# Side-chain replacements in a minibinder against a protein tyrosine/serine phosphatase

The target was a protein tyrosine/serine phosphatase.

Target sequence: MVQPRKVQVDGLLNGRDLGGLPRSRGGDTPRGVFFRSESVDRVSTRGWNSLHALGVRTVVDLRQDAERRLDASRRPAWLETVQVDHDGLENTTFWADHWSNGRSGTALYYLPHLHAMPERTVAVLHALAAAPPGGVLFHCAAGRDRTGLIAAILLKVADVELEPIVSDYLITTTMDVRATEEVTAGAVCSSFGTTTEQAFRAAVAGLDVQPLLTALSPEVRTAILTWRGTLAPEKGQRKPGAEAP

Starting binder sequence: GKLERLRKYVKFILEEVKDDNSENAKKLKKALNEVLKAIDTGDEEKVYEAIKENYDFVSPLYKFMSM

Every structure here was computed, and every verdict on binding came from assessing those modelled interfaces, not from measurement.

## 1. E16->D

Binder E16, in helix 1, only grazed target A187 and S191. Shortening it to aspartate was predicted to be harmful, and the starting design remained the parent sequence. The mutant had no reliable binding pose, perhaps because a charge held closer to the helix suited this patch poorly.

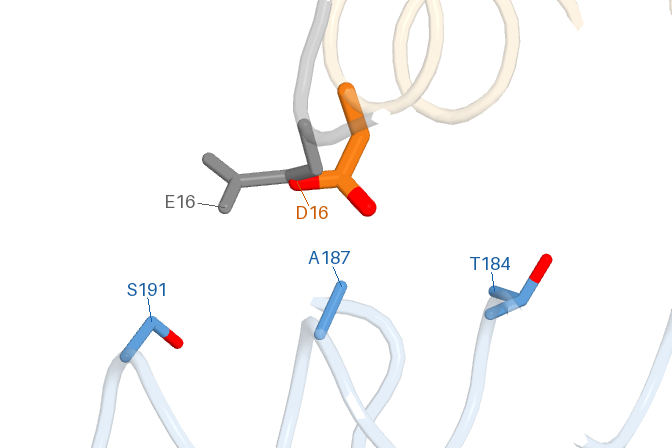
E16->D beside target T184, A187 and S191, with the old side chain gray, the new one orange and target residues blue. Here and below, any dashes link polar atoms that lie close in one sampled model; the description keeps to bonds found in a majority of the models.

## 2. M67->R

The binder's terminal M67, which rested on target L89, became arginine. The replacement was predicted to be harmless but was not kept. Arginine hardly reached L89, suggesting that this packing contributed little.

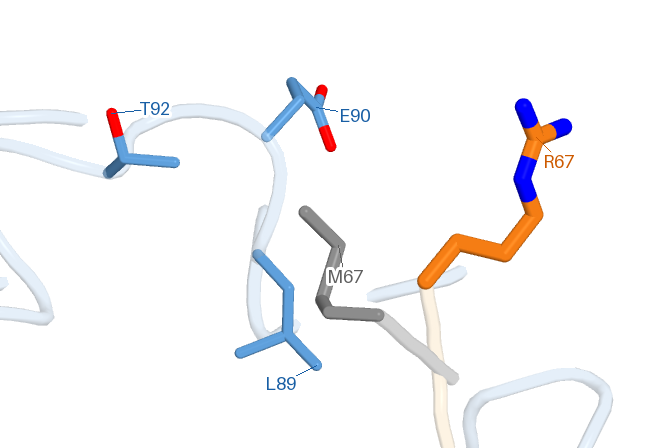
M67->R near target L89, E90 and T92.

## 3. Y48->L and D56->S

In binder helix 3, Y48 lay against target A66 and R69, while D56 formed a salt bridge with target R42. Replacing both left predicted binding about level, so the parent sequence stood. L48 made no stable contact and S56 merely brushed target E181. Contacts shifted elsewhere too, and a new hydrogen bond from binder N24 to target T180 may have helped offset the losses.

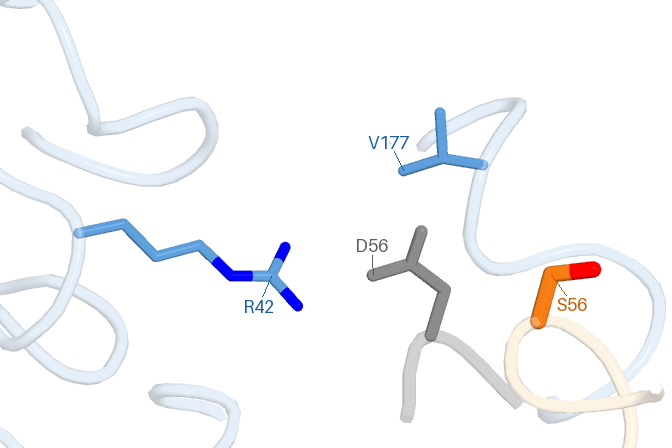
D56->S with target R42 and V177.

## 4. S66->W

Tryptophan replaced binder S66, a helix 4 residue touching target Q64. The predicted effect was neutral, and serine stayed. The larger ring reached target L89 as well as Q64, but extra packing near the binder's end apparently added little.

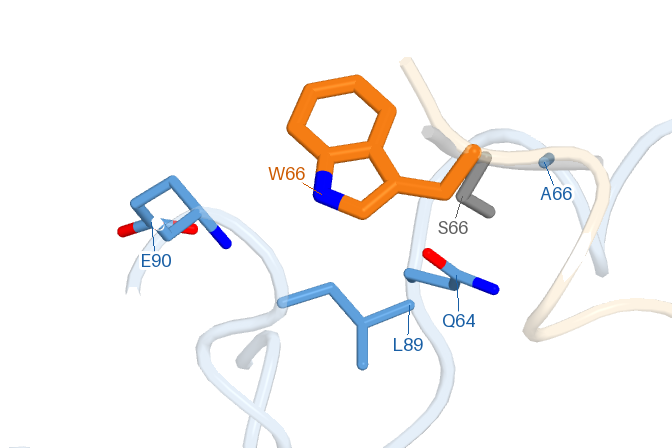
S66->W among target Q64, A66, L89 and E90.

## 5. F57->K and P60->H

Binder F57, in helix 3, leaned on target T180, and P60, in helix 4, scarcely met target E181. Together the replacements were predicted to be very helpful, and this mutant became the parent sequence.

K57 still touched T180. H60 packed against target E181 and T184, and both it and binder S59 hydrogen-bonded to E181 through side chain and backbone. Binder N24 gained a hydrogen bond to T180, although D56 lost its bridge to target R42. Proline lacks a backbone NH, so removing it may have let the helix offer more donors to the E181 carboxylate. Neither replacement was tried alone, so the credit belonged to the pair.

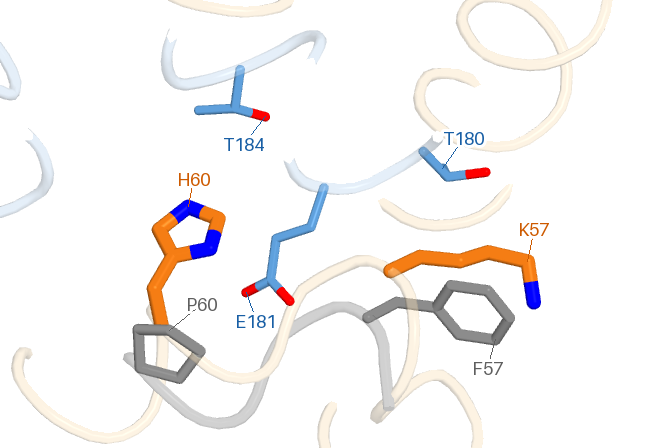
P60->H and F57->K with target T180, E181 and T184.

## 6. F64->I

In helix 4, binder F64 sat against target W99. Isoleucine was predicted to be harmless here and was not adopted. It held no steady contact with the target, which implied that the aromatic pairing was dispensable.

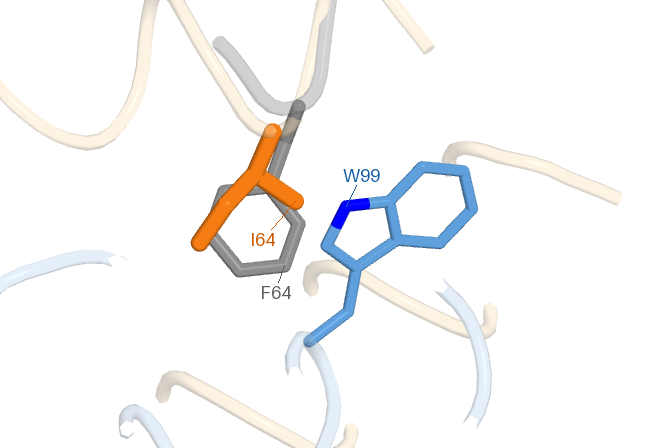
F64->I beside target W99.

## 7. A25->I

Binder A25, in helix 2, lay just within reach of target V183. The prediction for isoleucine was severely harmful, and alanine was retained. No dependable pose emerged. A bulky, branched side chain may have crowded the interface or the binder's own helices.

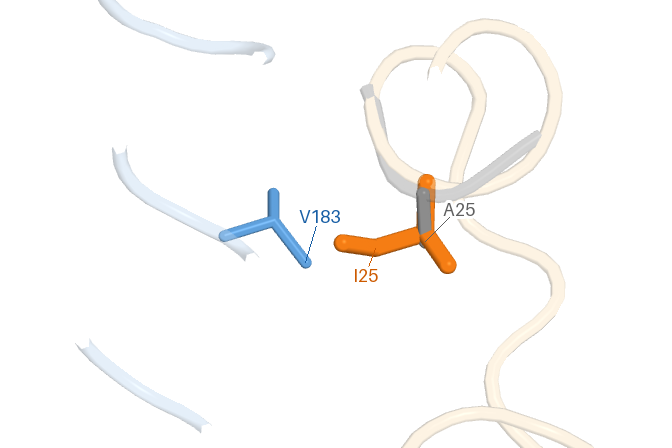
A25->I near target V183, with the mutant laid onto the parent's pose.

## 8. Y48->W

Binder Y48, now resting on target R69, was changed to tryptophan. Predicted binding hardly moved, leaving the parent sequence in place. W48 covered target A66 and R69, and binder Y62 gained hydrogen bonds to target D87 and R146. These added contacts did not explain the flat result.

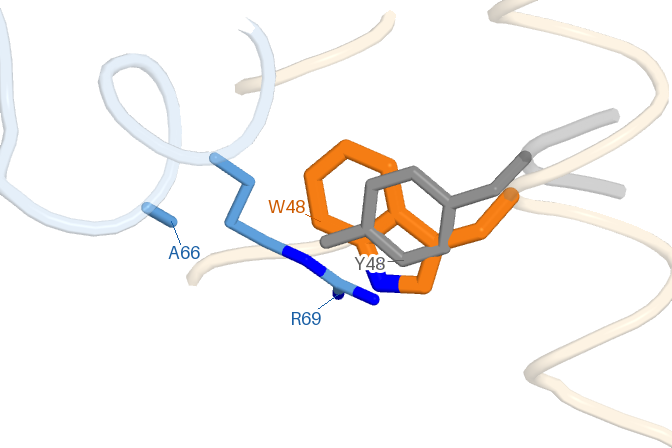
Y48->W with target A66 and R69.

## 9. V17->L

Binder V17, in helix 1, lightly touched target V183 and A187. Leucine was predicted to be very harmful and was dropped. The mutant could not be placed with confidence. As at position 25, there was possibly too little room for a larger side chain.

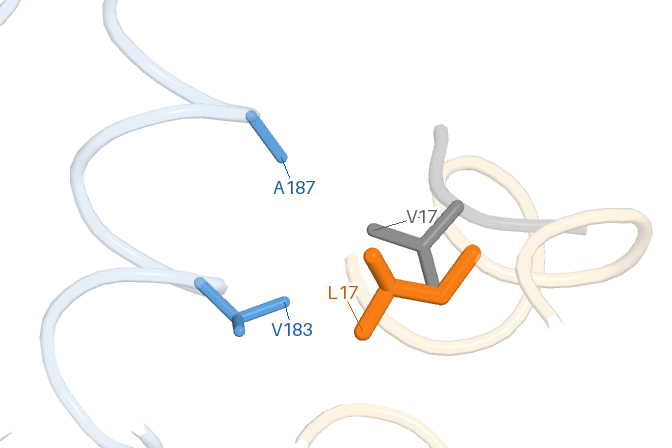
V17->L beside target V183 and A187.

## 10. K63->L

Binder K63, in helix 4, touched target W99 and formed a salt bridge with D87, but also sat near the target's positively charged R146. Leucine was predicted to be helpful and entered the parent sequence. It kept the W99 contact, while binder F12 gained packing against target S191. Relief from repulsion by R146 probably outweighed the lost bridge.

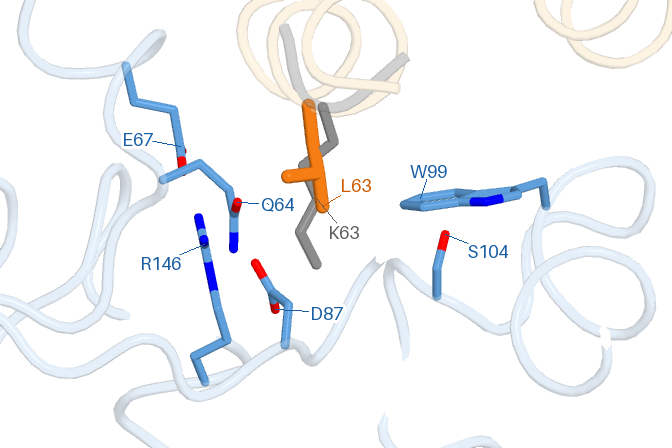
K63->L among target Q64, E67, D87, W99, S104 and R146.

## 11. I13->M

Methionine replaced binder I13, which packed from helix 1 against target T184. This was predicted to be strongly harmful, so isoleucine stayed. No trustworthy pose was found. The longer, more flexible chain may have lost a snug fit that branched isoleucine provided.

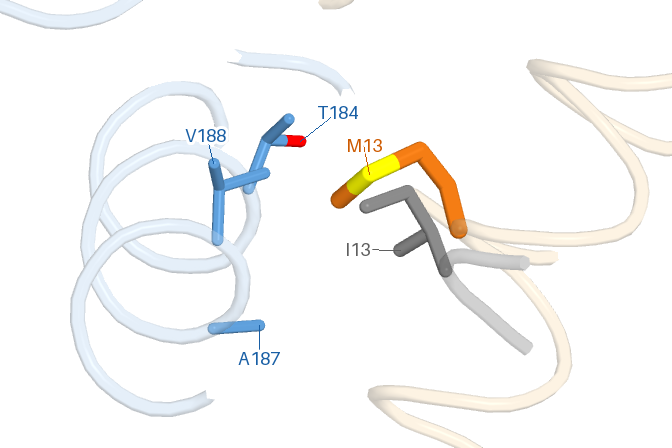
I13->M with target T184, A187 and V188.

## 12. K52->D

Binder K52, in helix 3, had no lasting target contact in the parent sequence. Reversing its charge with aspartate was predicted to be helpful, and the replacement was carried forward.

D52 formed a salt bridge with target R69 and packed against R69 and L70. Bridges from binder E45 to target R69 and from binder D56 to target R42 returned, although the backbone hydrogen bonds to target E181 were lost. A more acidic helix face likely suited these arginines better.

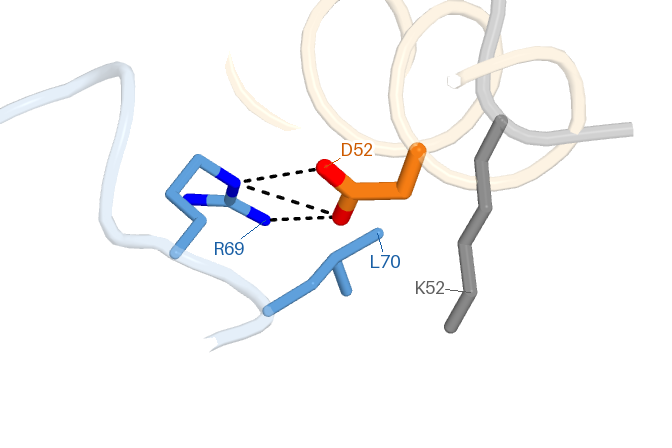
K52->D beside target R69 and L70.

## 13. Y48->I and L63->I

In the new parent sequence, binder Y48 touched target R69, and L63 nestled against target Q64, E67 and R146. Isoleucine at both positions was predicted to be harmful, and neither was kept. I48 still met R69, but I63 contacted target L89 instead of its former partners. Branching close to the backbone may have fitted position 63 poorly, though the pairing left the blame unresolved.

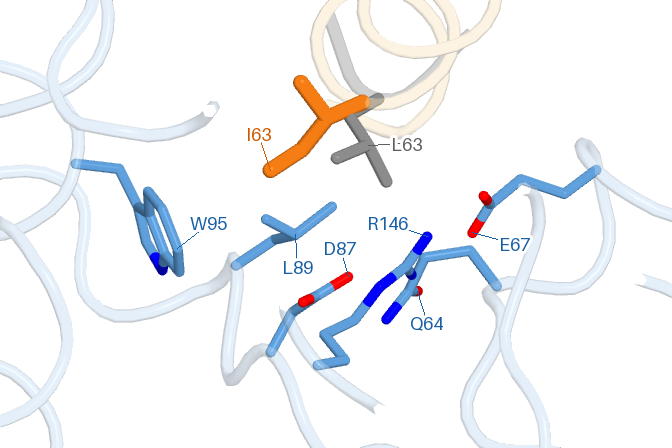
L63->I among target Q64, E67, D87, L89, W95 and R146.

## 14. E16->Q and L63->Q

Glutamine replaced both binder E16, which skimmed target A187 and S191, and binder L63, which lay against target Q64, E67 and R146. The pair was predicted to be harmless, and the parent sequence was unchanged. Q16 remained a marginal contact, while Q63 touched target E67 and W99 and hydrogen-bonded to D87. Position 63 thus seemed to tolerate an uncharged polar residue.

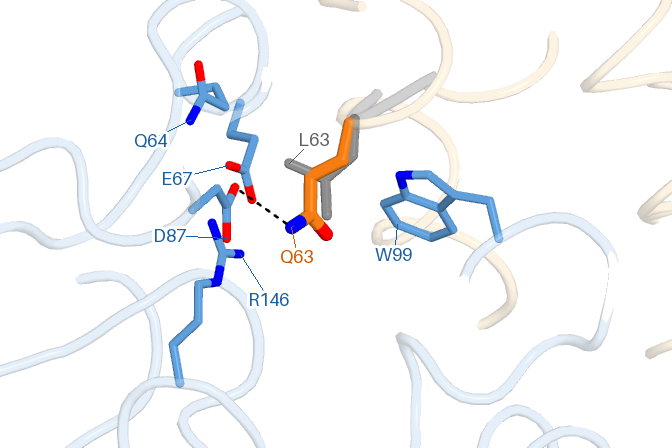
L63->Q with target Q64, E67, D87, W99 and R146.

## 15. N24->V

Binder N24, in helix 2, contacted target A179 and T180 and hydrogen-bonded to the latter. Valine made no appreciable predicted difference and was set aside. It preserved the packing without the hydrogen bond, suggesting that the bond was not essential.

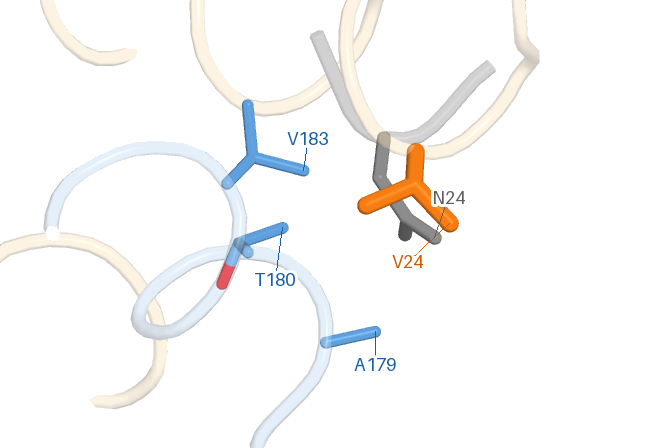
N24->V near target A179, T180 and V183.

## 16. E16->L

Binder E16, still in only glancing contact with target A187 and S191, became leucine. The replacement was predicted to be helpful and joined the parent sequence.

L16 packed against target A187, V188 and S191, and binder S59 and H60 regained hydrogen bonds to target E181. This largely nonpolar patch apparently rewarded a hydrophobic side chain. That reading also fitted the other variants, since glutamine removed the charge without adding packing, and aspartate kept the charge on a shorter chain.

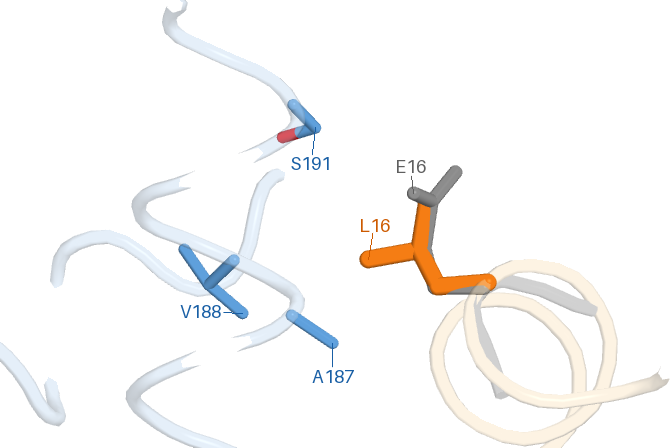
E16->L with target A187, V188 and S191.

## 17. S59->Q

Binder S59, in helix 4, hydrogen-bonded to target E181 through its backbone. Glutamine was predicted to be harmless, and serine remained. Q59 touched target A141 and E181 and bonded to E181 through its side chain, plausibly trading one hydrogen bond for a comparable one.

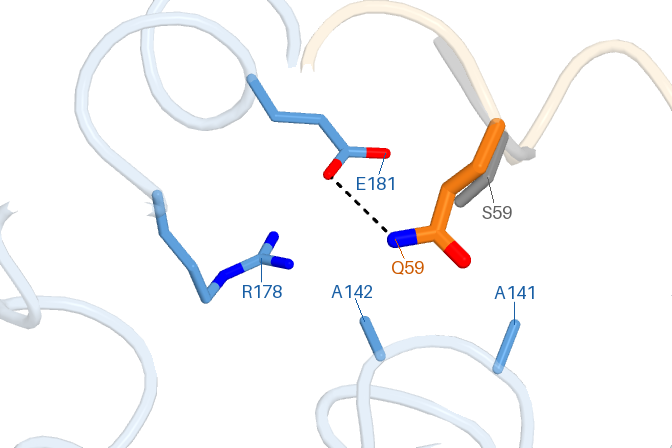
S59->Q among target A141, A142, R178 and E181.

## 18. D56->L

Leucine replaced binder D56, the salt-bridge partner of target R42. The predicted outcome was neutral, so aspartate was kept. L56 lay against target V177 and R178, and binder L28 reached target T180. This packing may have compensated for the missing bridge.

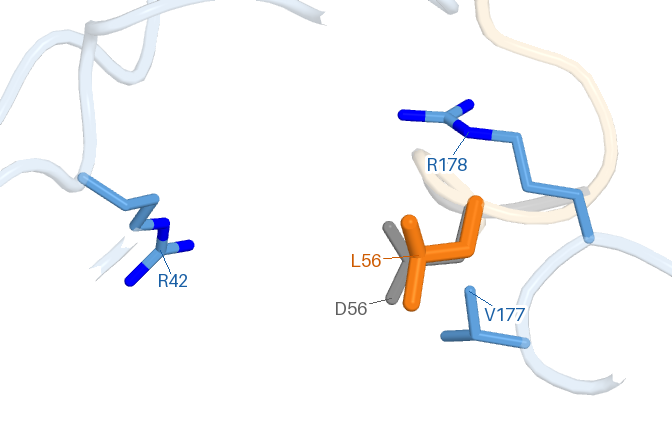
D56->L beside target R42, V177 and R178.

## The best design and what the predictions favored

The best design carried E16->L, K52->D, F57->K, P60->H and K63->L. It was predicted to bind far better than the start, with a confidently modelled interface.

Final binder sequence: GKLERLRKYVKFILELVKDDNSENAKKLKKALNEVLKAIDTGDEEKVYEAIDENYDKVSHLYLFMSM

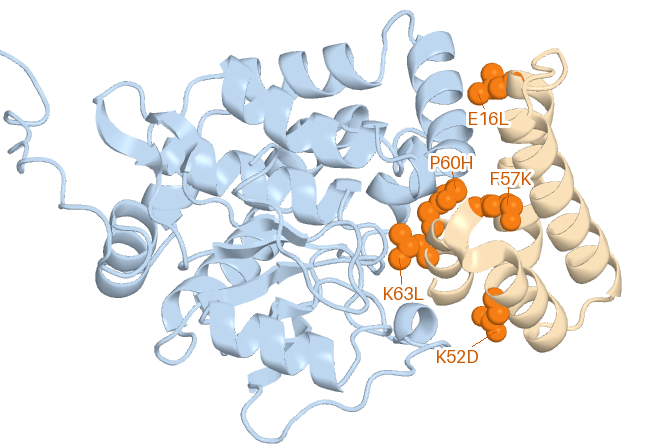
The final complex, with the target pale blue, the binder pale orange and side chains that differ from the start as orange spheres.

Along the target helix spanning A179 to S191, the predictions favored closely fitted nonpolar side chains: binder I13 on T184, L28 on V183 and T184, and L16 on A187, V188 and S191. They also favored binder K57 and H60 as a pair, with positions 59 and 60 donating hydrogen bonds to target E181. Target R69 was best matched by acidic residues, notably binder D52 alongside E45. Near target R146, binder position 63 did best uncharged, as leucine or, in a paired replacement, glutamine.

Binder positions 24, 56, 59, 64, 66 and 67 tolerated the replacements tried, and position 48 accepted tryptophan. The predictions argued against lysine at 52 or 63, aspartate at 16, isoleucine at 48 and 63 together and, most strongly, methionine at 13 or the larger side chains tried at 17 and 25.